# Shaping a minibinder against a rhodanese-like protein

A lone tyrosine stands out among the mostly charged and polar residues at this site on a rhodanese-like domain-containing protein from *Malacoplasma iowae*. A 63-residue minibinder meets the site with its second and third helices. All structures and binding effects here are computed predictions, not laboratory measurements.

Target sequence: MKNITWKSVLEKQNKDNVIVDIRDKETFDQLKINNDVINLNKDMIDNNQINLDKSKKYYIYCNRGMKSKEITEKLSKMGYDTSNIEGGYQEYIKNKK

Starting binder: NEIEEIAASLTEEDLVELDAELDELEDLEEEDKENGTLSEEERRQVRERKRAIIEILKAYAAL

Co-folded model of the target and the binder:
């Protein structure tokens, strides 16, 4: 499984390097780190609404970085190019200040 | 307002605890969706507490 830091992923973010928030919709809507982040929550995964492009790179985060490791591995086994963002939202908000 | 006062007083340890509690509440909701483990009252309490945490974290991010 691939891991990346917030510093690195924020420098790479563009149309082909996409940050994915896997938290539920309410948390994502209120706490997403910027407007270019997409949500892939459990409801979407359970309903097979994984609308990702296998030609792009995805950088996955959650609250503390634990659940995102599982989802990163799951998506990688499905053929997506995924990396886990170390420390999740918790690390991002600590470093923002 | 009370939320802004709470947000302004948060320590780093408080943030870690709020994020951990948010993770726990999300886990409870996921288990409930899969296995029906919460009562209606417990489901309401979980939702209410989760929203309170989200408001606090949102206010903190705006400081």
């Amino acid at each position: 499984m691939k891991n990346i830091t917030w510093k690195s992923v924020l420098e790479k973010q563009n149309k082909d390097n996409v940050i994915v928030d896997i938290r539920d919709k309410e948390t994502f809507d209120q706490l997403k780190i910027n407007n270019d982040v997409i949500n892939l929550n459990k409801d979407m995964i359970d309903n097979n609404q994984i609308n990702l492009d296998k030609s792009k790179k995805y950088y996955i985060y959650c609250n503390r970085g634990m659940k995102s490791k599982e989802i990163t591995e799951k998506l990688s086994k499905m053929g997506y190019d995924t990396s886990n963002i170390e420390g999740g939202y918790q690390e991002y908000i600590k470093n923002k200040k | 307002n009370e939320i802004e006062e709470i947000a302004a007083s948060l320590t780093e340890e408080d943030l870690v605890e709020l994020d951990a509690e948010l993770d726990e509440l999300e886990d409870l909701e996921e288990e409930d969706k899969e296995n029906g483990t919460l009562s209606e009252e417990e489901r309401r309490q979980v939702r209410e507490r989760k929203r309170a945490i989200i408001e606090i974290l949102k206010a903190y991010a705006a400081l």

Each trial mutates the best design so far, called the template, and is compared with it.

## Trial 1: Glu26Leu, Glu30Ser, Arg51Asn

Q: Does this variant enhance predicted binding to the target?

A: No, it greatly reduces it, and no reliable pose emerges. In the template, binder Glu26 hydrogen-bonds to target Thr27 and Asn63, binder Glu30 rests against target Lys42, and binder Arg51 forms a salt bridge with the target's own Glu26. With all three changed, none can be singled out.

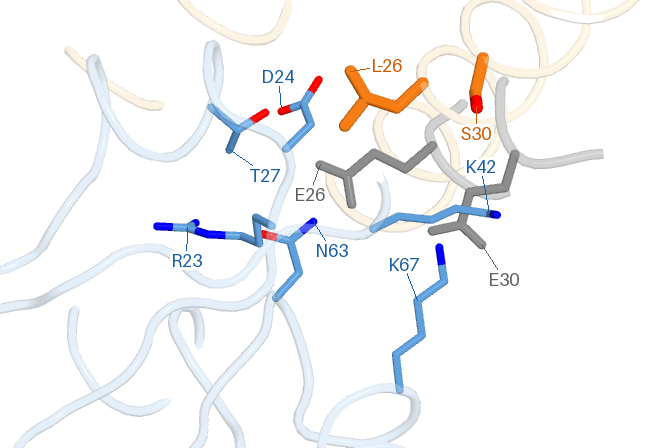
Glu26Leu and Glu30Ser near target Asp24, Thr27, Lys42 and Asn63, with old side chains gray, new ones orange and target residues blue. Only one of the repeated predictions is pictured each time, with dashes for its possible hydrogen bonds; some don't hold up in repeat predictions, and the text doesn't count them.

## Trial 2: Glu26Met

Q: Can you tell whether Glu26Met damages the modelled interface?

A: No, it likely benefits binding. The glutamate, on helix 2, sits near the like charge of target Asp24, whereas neutral methionine packs against that residue. Relief of repulsion plausibly outweighs losing the hydrogen bonds and the packing of binder Ala20 and Leu22. Met26 enters the template.

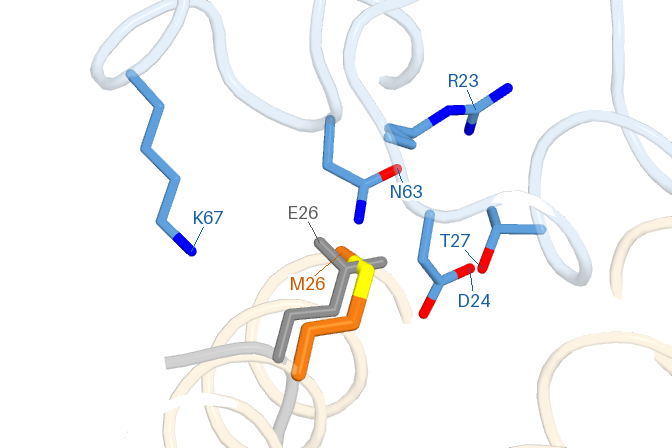
Glu26Met beside target Arg23, Asp24, Thr27 and Asn63.

## Trial 3: Leu57His

Q: How would binding shift if the binder took on Leu57His?

A: It would likely weaken sharply, with no dependable pose. Binder Leu57, on helix 3, lies against target Leu31. A polar imidazole ring probably suits this hydrophobic contact poorly.

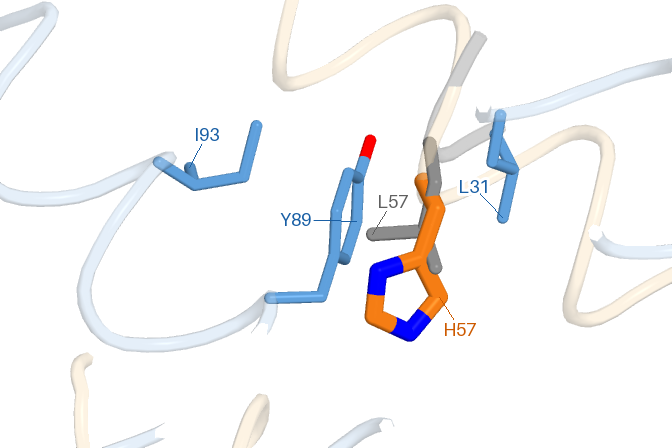
Leu57His near target Leu31, Tyr89 and Ile93.

## Trial 4: Leu22Phe, Met26Asp, Glu29Tyr

Q: What verdict would you give these mutations?

A: Very unfavourable; predicted binding plunges and the pose becomes uncertain. In the template, binder Leu22 only grazes the target, while Met26 and Glu29 neighbour target Asp24. Aspartate at 26 may revive the repulsion, but the two new aromatic rings could also be responsible.

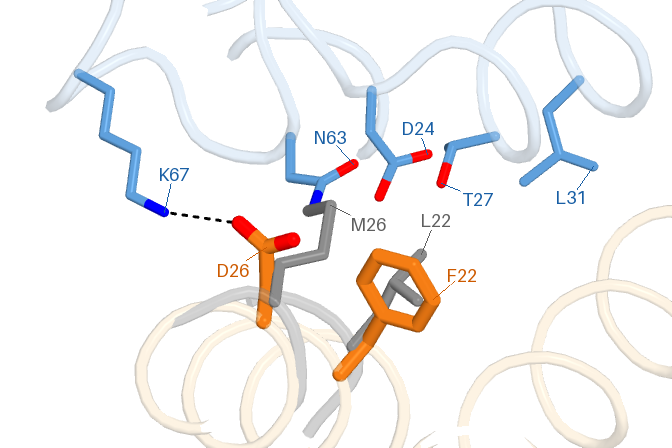
Met26Asp and Leu22Phe near target Asp24, Thr27, Leu31 and Asn63.

## Trial 5: Leu57Arg

Q: Describe the change in predicted affinity resulting from Leu57Arg.

A: Predicted affinity falls. Arginine keeps the contact with target Leu31 and reaches Tyr89, but binder Glu12 and Val16 lose their packing on target Lys94 and Gln90. Like histidine, it brings polarity to a spot that seems to prefer hydrocarbon.

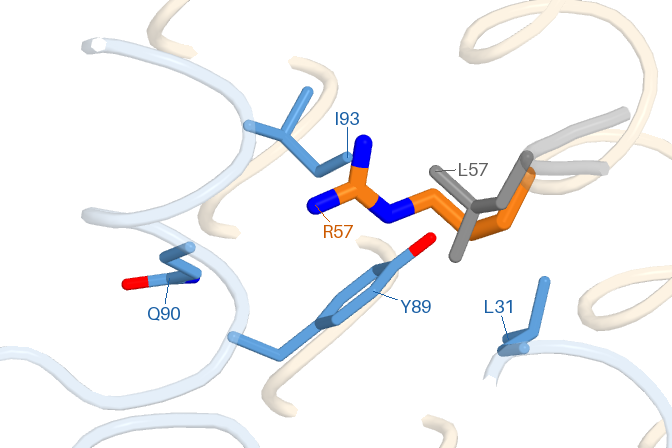
Leu57Arg near target Leu31, Tyr89, Gln90 and Ile93.

## Trial 6: Ala20Asp, Leu57Ile, Tyr60Gly

Q: Is this variant expected to enhance binding?

A: No, predicted binding drops steeply, leaving no trustworthy pose. Binder Ala20 only brushes target Arg64 in the template, but Leu57 covers target Leu31 and Tyr60 lies on target Ile93 and Lys97. Glycine removes a ring and tends to destabilize helices, a plausible but unisolated cause.

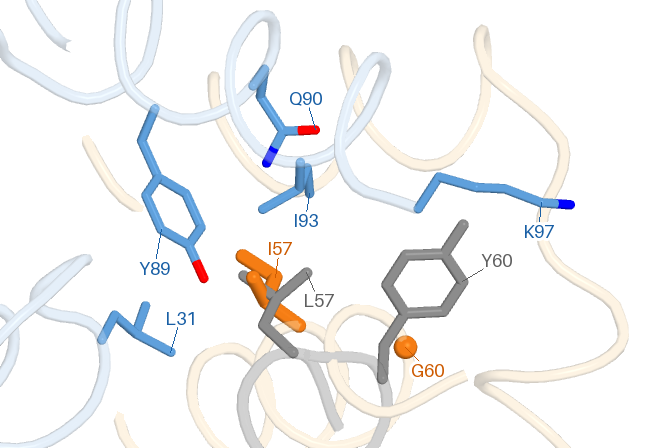
Leu57Ile and Tyr60Gly near target Leu31, Ile93 and Lys97.

## Trial 7: Arg51Lys

Q: Does Arg51Lys damage the modelled interface?

A: No, binding likely holds. The arginine on helix 3 forms a salt bridge with target Glu26, which lysine hardly reaches, and binder Tyr60 leaves target Lys97. That bridge seems dispensable, at least while the positive charge remains. The template keeps Arg51.

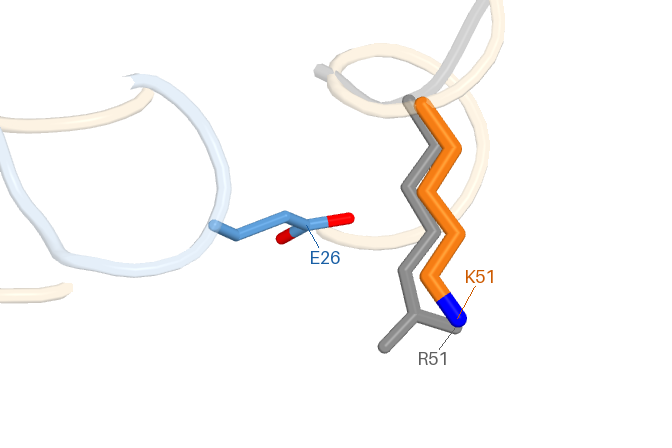
Arg51Lys beside target Glu26.

## Trial 8: Glu30Tyr

Q: How would binding respond to Glu30Tyr?

A: It would probably strengthen. Both side chains pack against target Lys42 from helix 2, but tyrosine adds a hydrogen bond to target Asp46, suggesting that a ring tipped with a donor suits this pair. Binder Val16 and Asp19 gain contacts, although binder Glu34 loses its salt bridge to Lys42. Tyr30 joins the template.

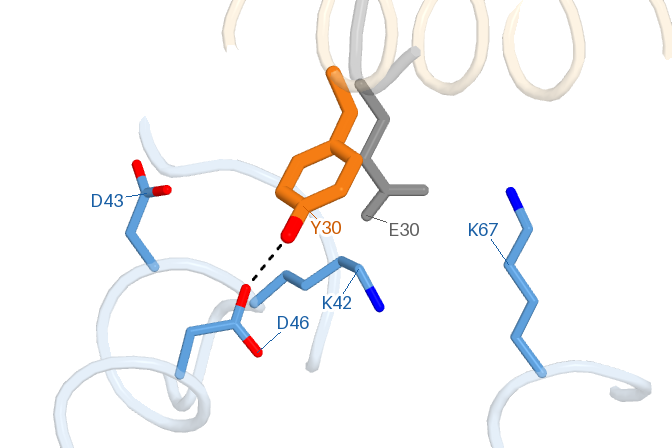
Glu30Tyr near target Lys42, Asp43 and Asp46.

## Trial 9: Lys33Arg

Q: What is your verdict on Lys33Arg?

A: Neutral; predicted binding is flat. Either side chain forms a salt bridge from helix 2 to target Asp43, so charge seems to matter more than shape. Binder Val16 slips off target Lys94 at no evident cost. Lys33 stays.

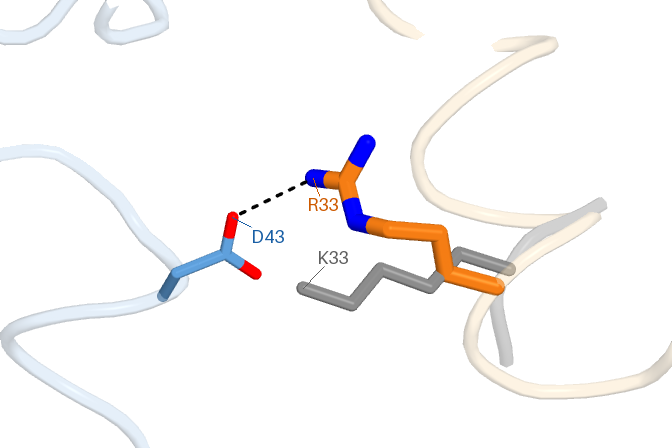
Lys33Arg beside target Asp43.

## Trial 10: Val16Ala, Asp19Phe, Glu40Pro

Q: Describe how predicted affinity changes with these mutations.

A: Predicted affinity rises. On helix 2, binder Asp19 touches target Asn63 and Gln90; phenylalanine keeps both and adds Arg64, Tyr89 and Ile93. Alanine at 16 largely gives up valine's contacts with target Gln90 and Lys94, and position 40 has no steady contact either way. Binder Lys58 and Ala61 gain packing, while Asp23 loses some contacts. Burial of the new ring is an appealing explanation, though it is never tested alone. All three mutations enter the template.

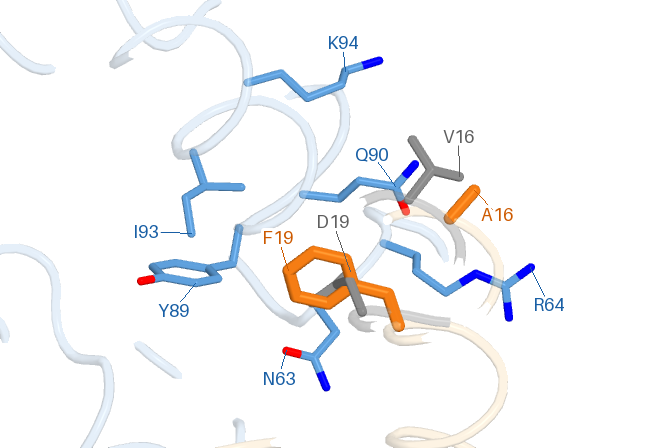
Asp19Phe and Val16Ala near target Asn63, Arg64, Tyr89, Gln90 and Ile93.

## Trial 11: Asn1Ser

Q: Does Asn1Ser enhance predicted binding?

A: No, it is essentially unaltered. Neither residue at the binder's N-terminus makes lasting contact with the target. Asn1 stays.

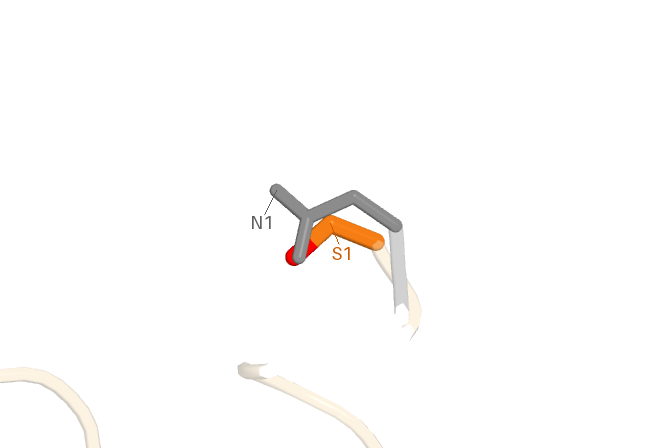
Asn1Ser, with no target residue close enough to draw.

## Trial 12: Gln45Arg

Q: Would you expect Gln45Arg to damage the interface?

A: No, binding likely holds. This helix 3 position engages the target with neither side chain, so the added charge apparently finds no partner. Gln45 stays.

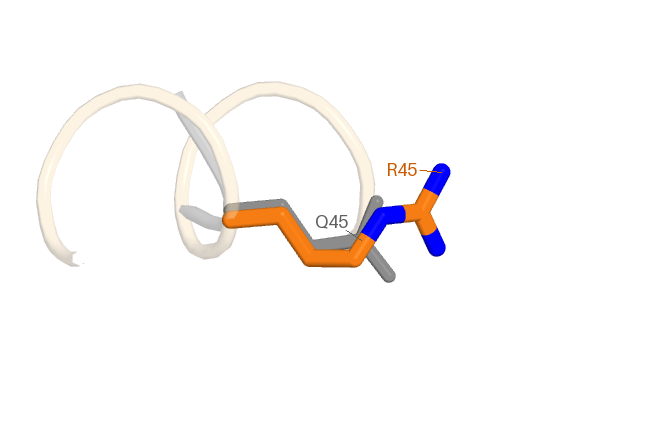
Gln45Arg, with no target residue in drawing range.

## Trial 13: Glu12Gln, Tyr30Leu, Lys50Pro

Q: How would binding shift with these mutations?

A: It would likely weaken greatly. Binder Gln12 retains little of glutamate's contact with target Lys94. Leu30 still meets target Lys42 but cannot hydrogen-bond to Asp46. Pro50 forfeits lysine's salt bridges to target Asp24 and Glu26 and may distort helix 3. Binder Met26 also loses its packing, so several causes are possible.

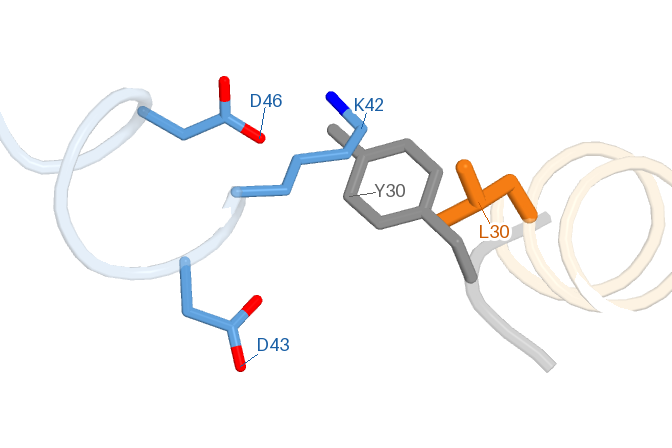
Tyr30Leu near target Lys42, Asp43 and Asp46.

## Trial 14: Ala20Pro, Asp27Arg, Glu55Arg

Q: What verdict do these mutations earn?

A: Very unfavourable; predicted binding drops and no convincing pose remains. Binder Ala20 and Glu55 scarcely meet the target in the template, but Asp27 pairs with target Lys67. Reversing that charge could bring repulsion, and proline could disrupt helix 2; the trial cannot separate them.

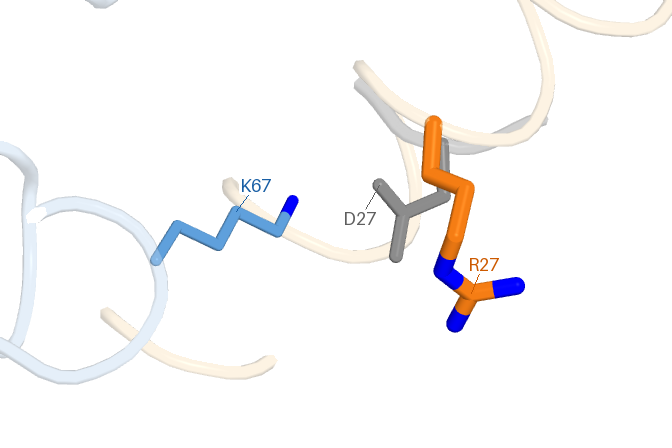
Asp27Arg near target Lys67, with the variant laid onto the earlier design's pose.

## Trial 15: Phe19Arg, Asp23Ser, Leu57Ile

Q: Describe the effect of these mutations on predicted affinity.

A: Predicted affinity falls steeply, and the pose is unreliable. The variant replaces the binder's broadly packed Phe19 ring, reshapes its contact with target Leu31, and removes Asp23, which hydrogen-bonds to target Asn63 and pairs with Arg64. Leu57Ile also appears in trial 6, but never alone, so its share is unknown.

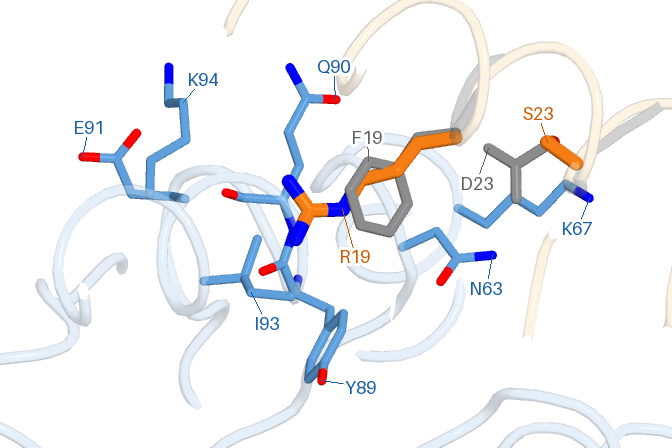
Phe19Arg and Asp23Ser near target Asn63, Tyr89, Gln90 and Ile93, with the variant laid onto the earlier design's pose.

## Trial 16: Tyr30Glu, Lys33Asp, Lys50Arg

Q: Does this variant enhance predicted binding?

A: No, it reduces it. Binder Glu30 keeps contact with target Lys42 but loses the bond to Asp46, and Asp33 gives up the bridge to target Asp43. Arg50 still pairs with target Asp24, trading Glu26 for a hydrogen bond to Thr27. New salt bridges from binder Glu34 and Arg47 apparently fail to compensate. The result fits trial 8's preference for tyrosine without isolating it.

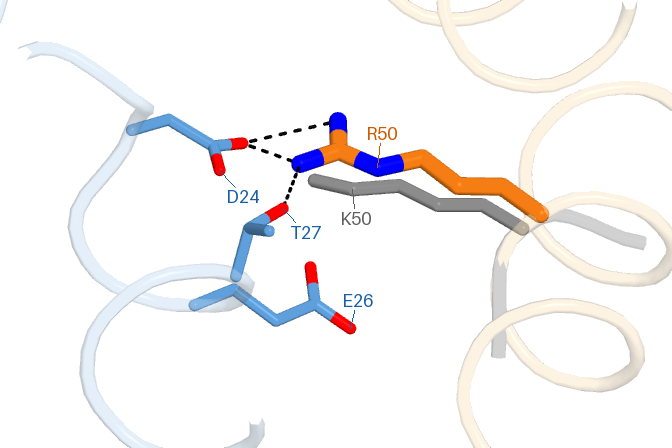
Lys50Arg near target Asp24, Glu26 and Thr27.

## What this target wants

The best design comes from trial 10 and carries Val16Ala, Asp19Phe, Glu26Met, Glu30Tyr and Glu40Pro. It is predicted to bind far better than the start, with a confidently modelled interface.

Final binder: NEIEEIAASLTEEDLAELFAELDELMDLEYEDKENGTLSPEERRQVRERKRAIIEILKAYAAL

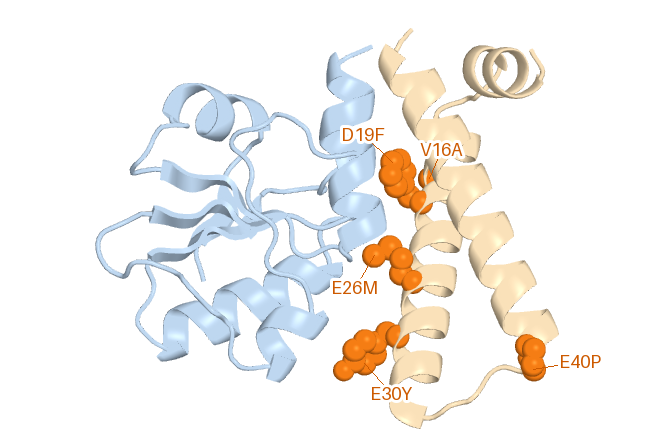
The final complex, with the target pale blue, the binder pale orange and side chains that differ from the start as orange spheres.

The predictions favour methionine at binder position 26, against target Arg23 and Asp24, and tyrosine at 30, spanning target Lys42 and Asp46. They prefer leucine at 57 against target Leu31, which binder Ile54 and Lys58 also cover. With less isolated evidence, they support phenylalanine at 19 and Tyr60 around target Ile93.

The favoured design also matches charges: binder Asp23 and Asp27 meet target Arg64 and Lys67, a lysine or arginine at 33 meets target Asp43, and binder Lys50 meets target Asp24 and Glu26. Positions 1, 45 and 51 tolerate the mutations tried.

The predictions argue against an acid at binder position 26 and histidine or arginine at 57. More tentatively, they discourage charge reversals at 27 and 33, proline at 20 or 50, and glycine at 60.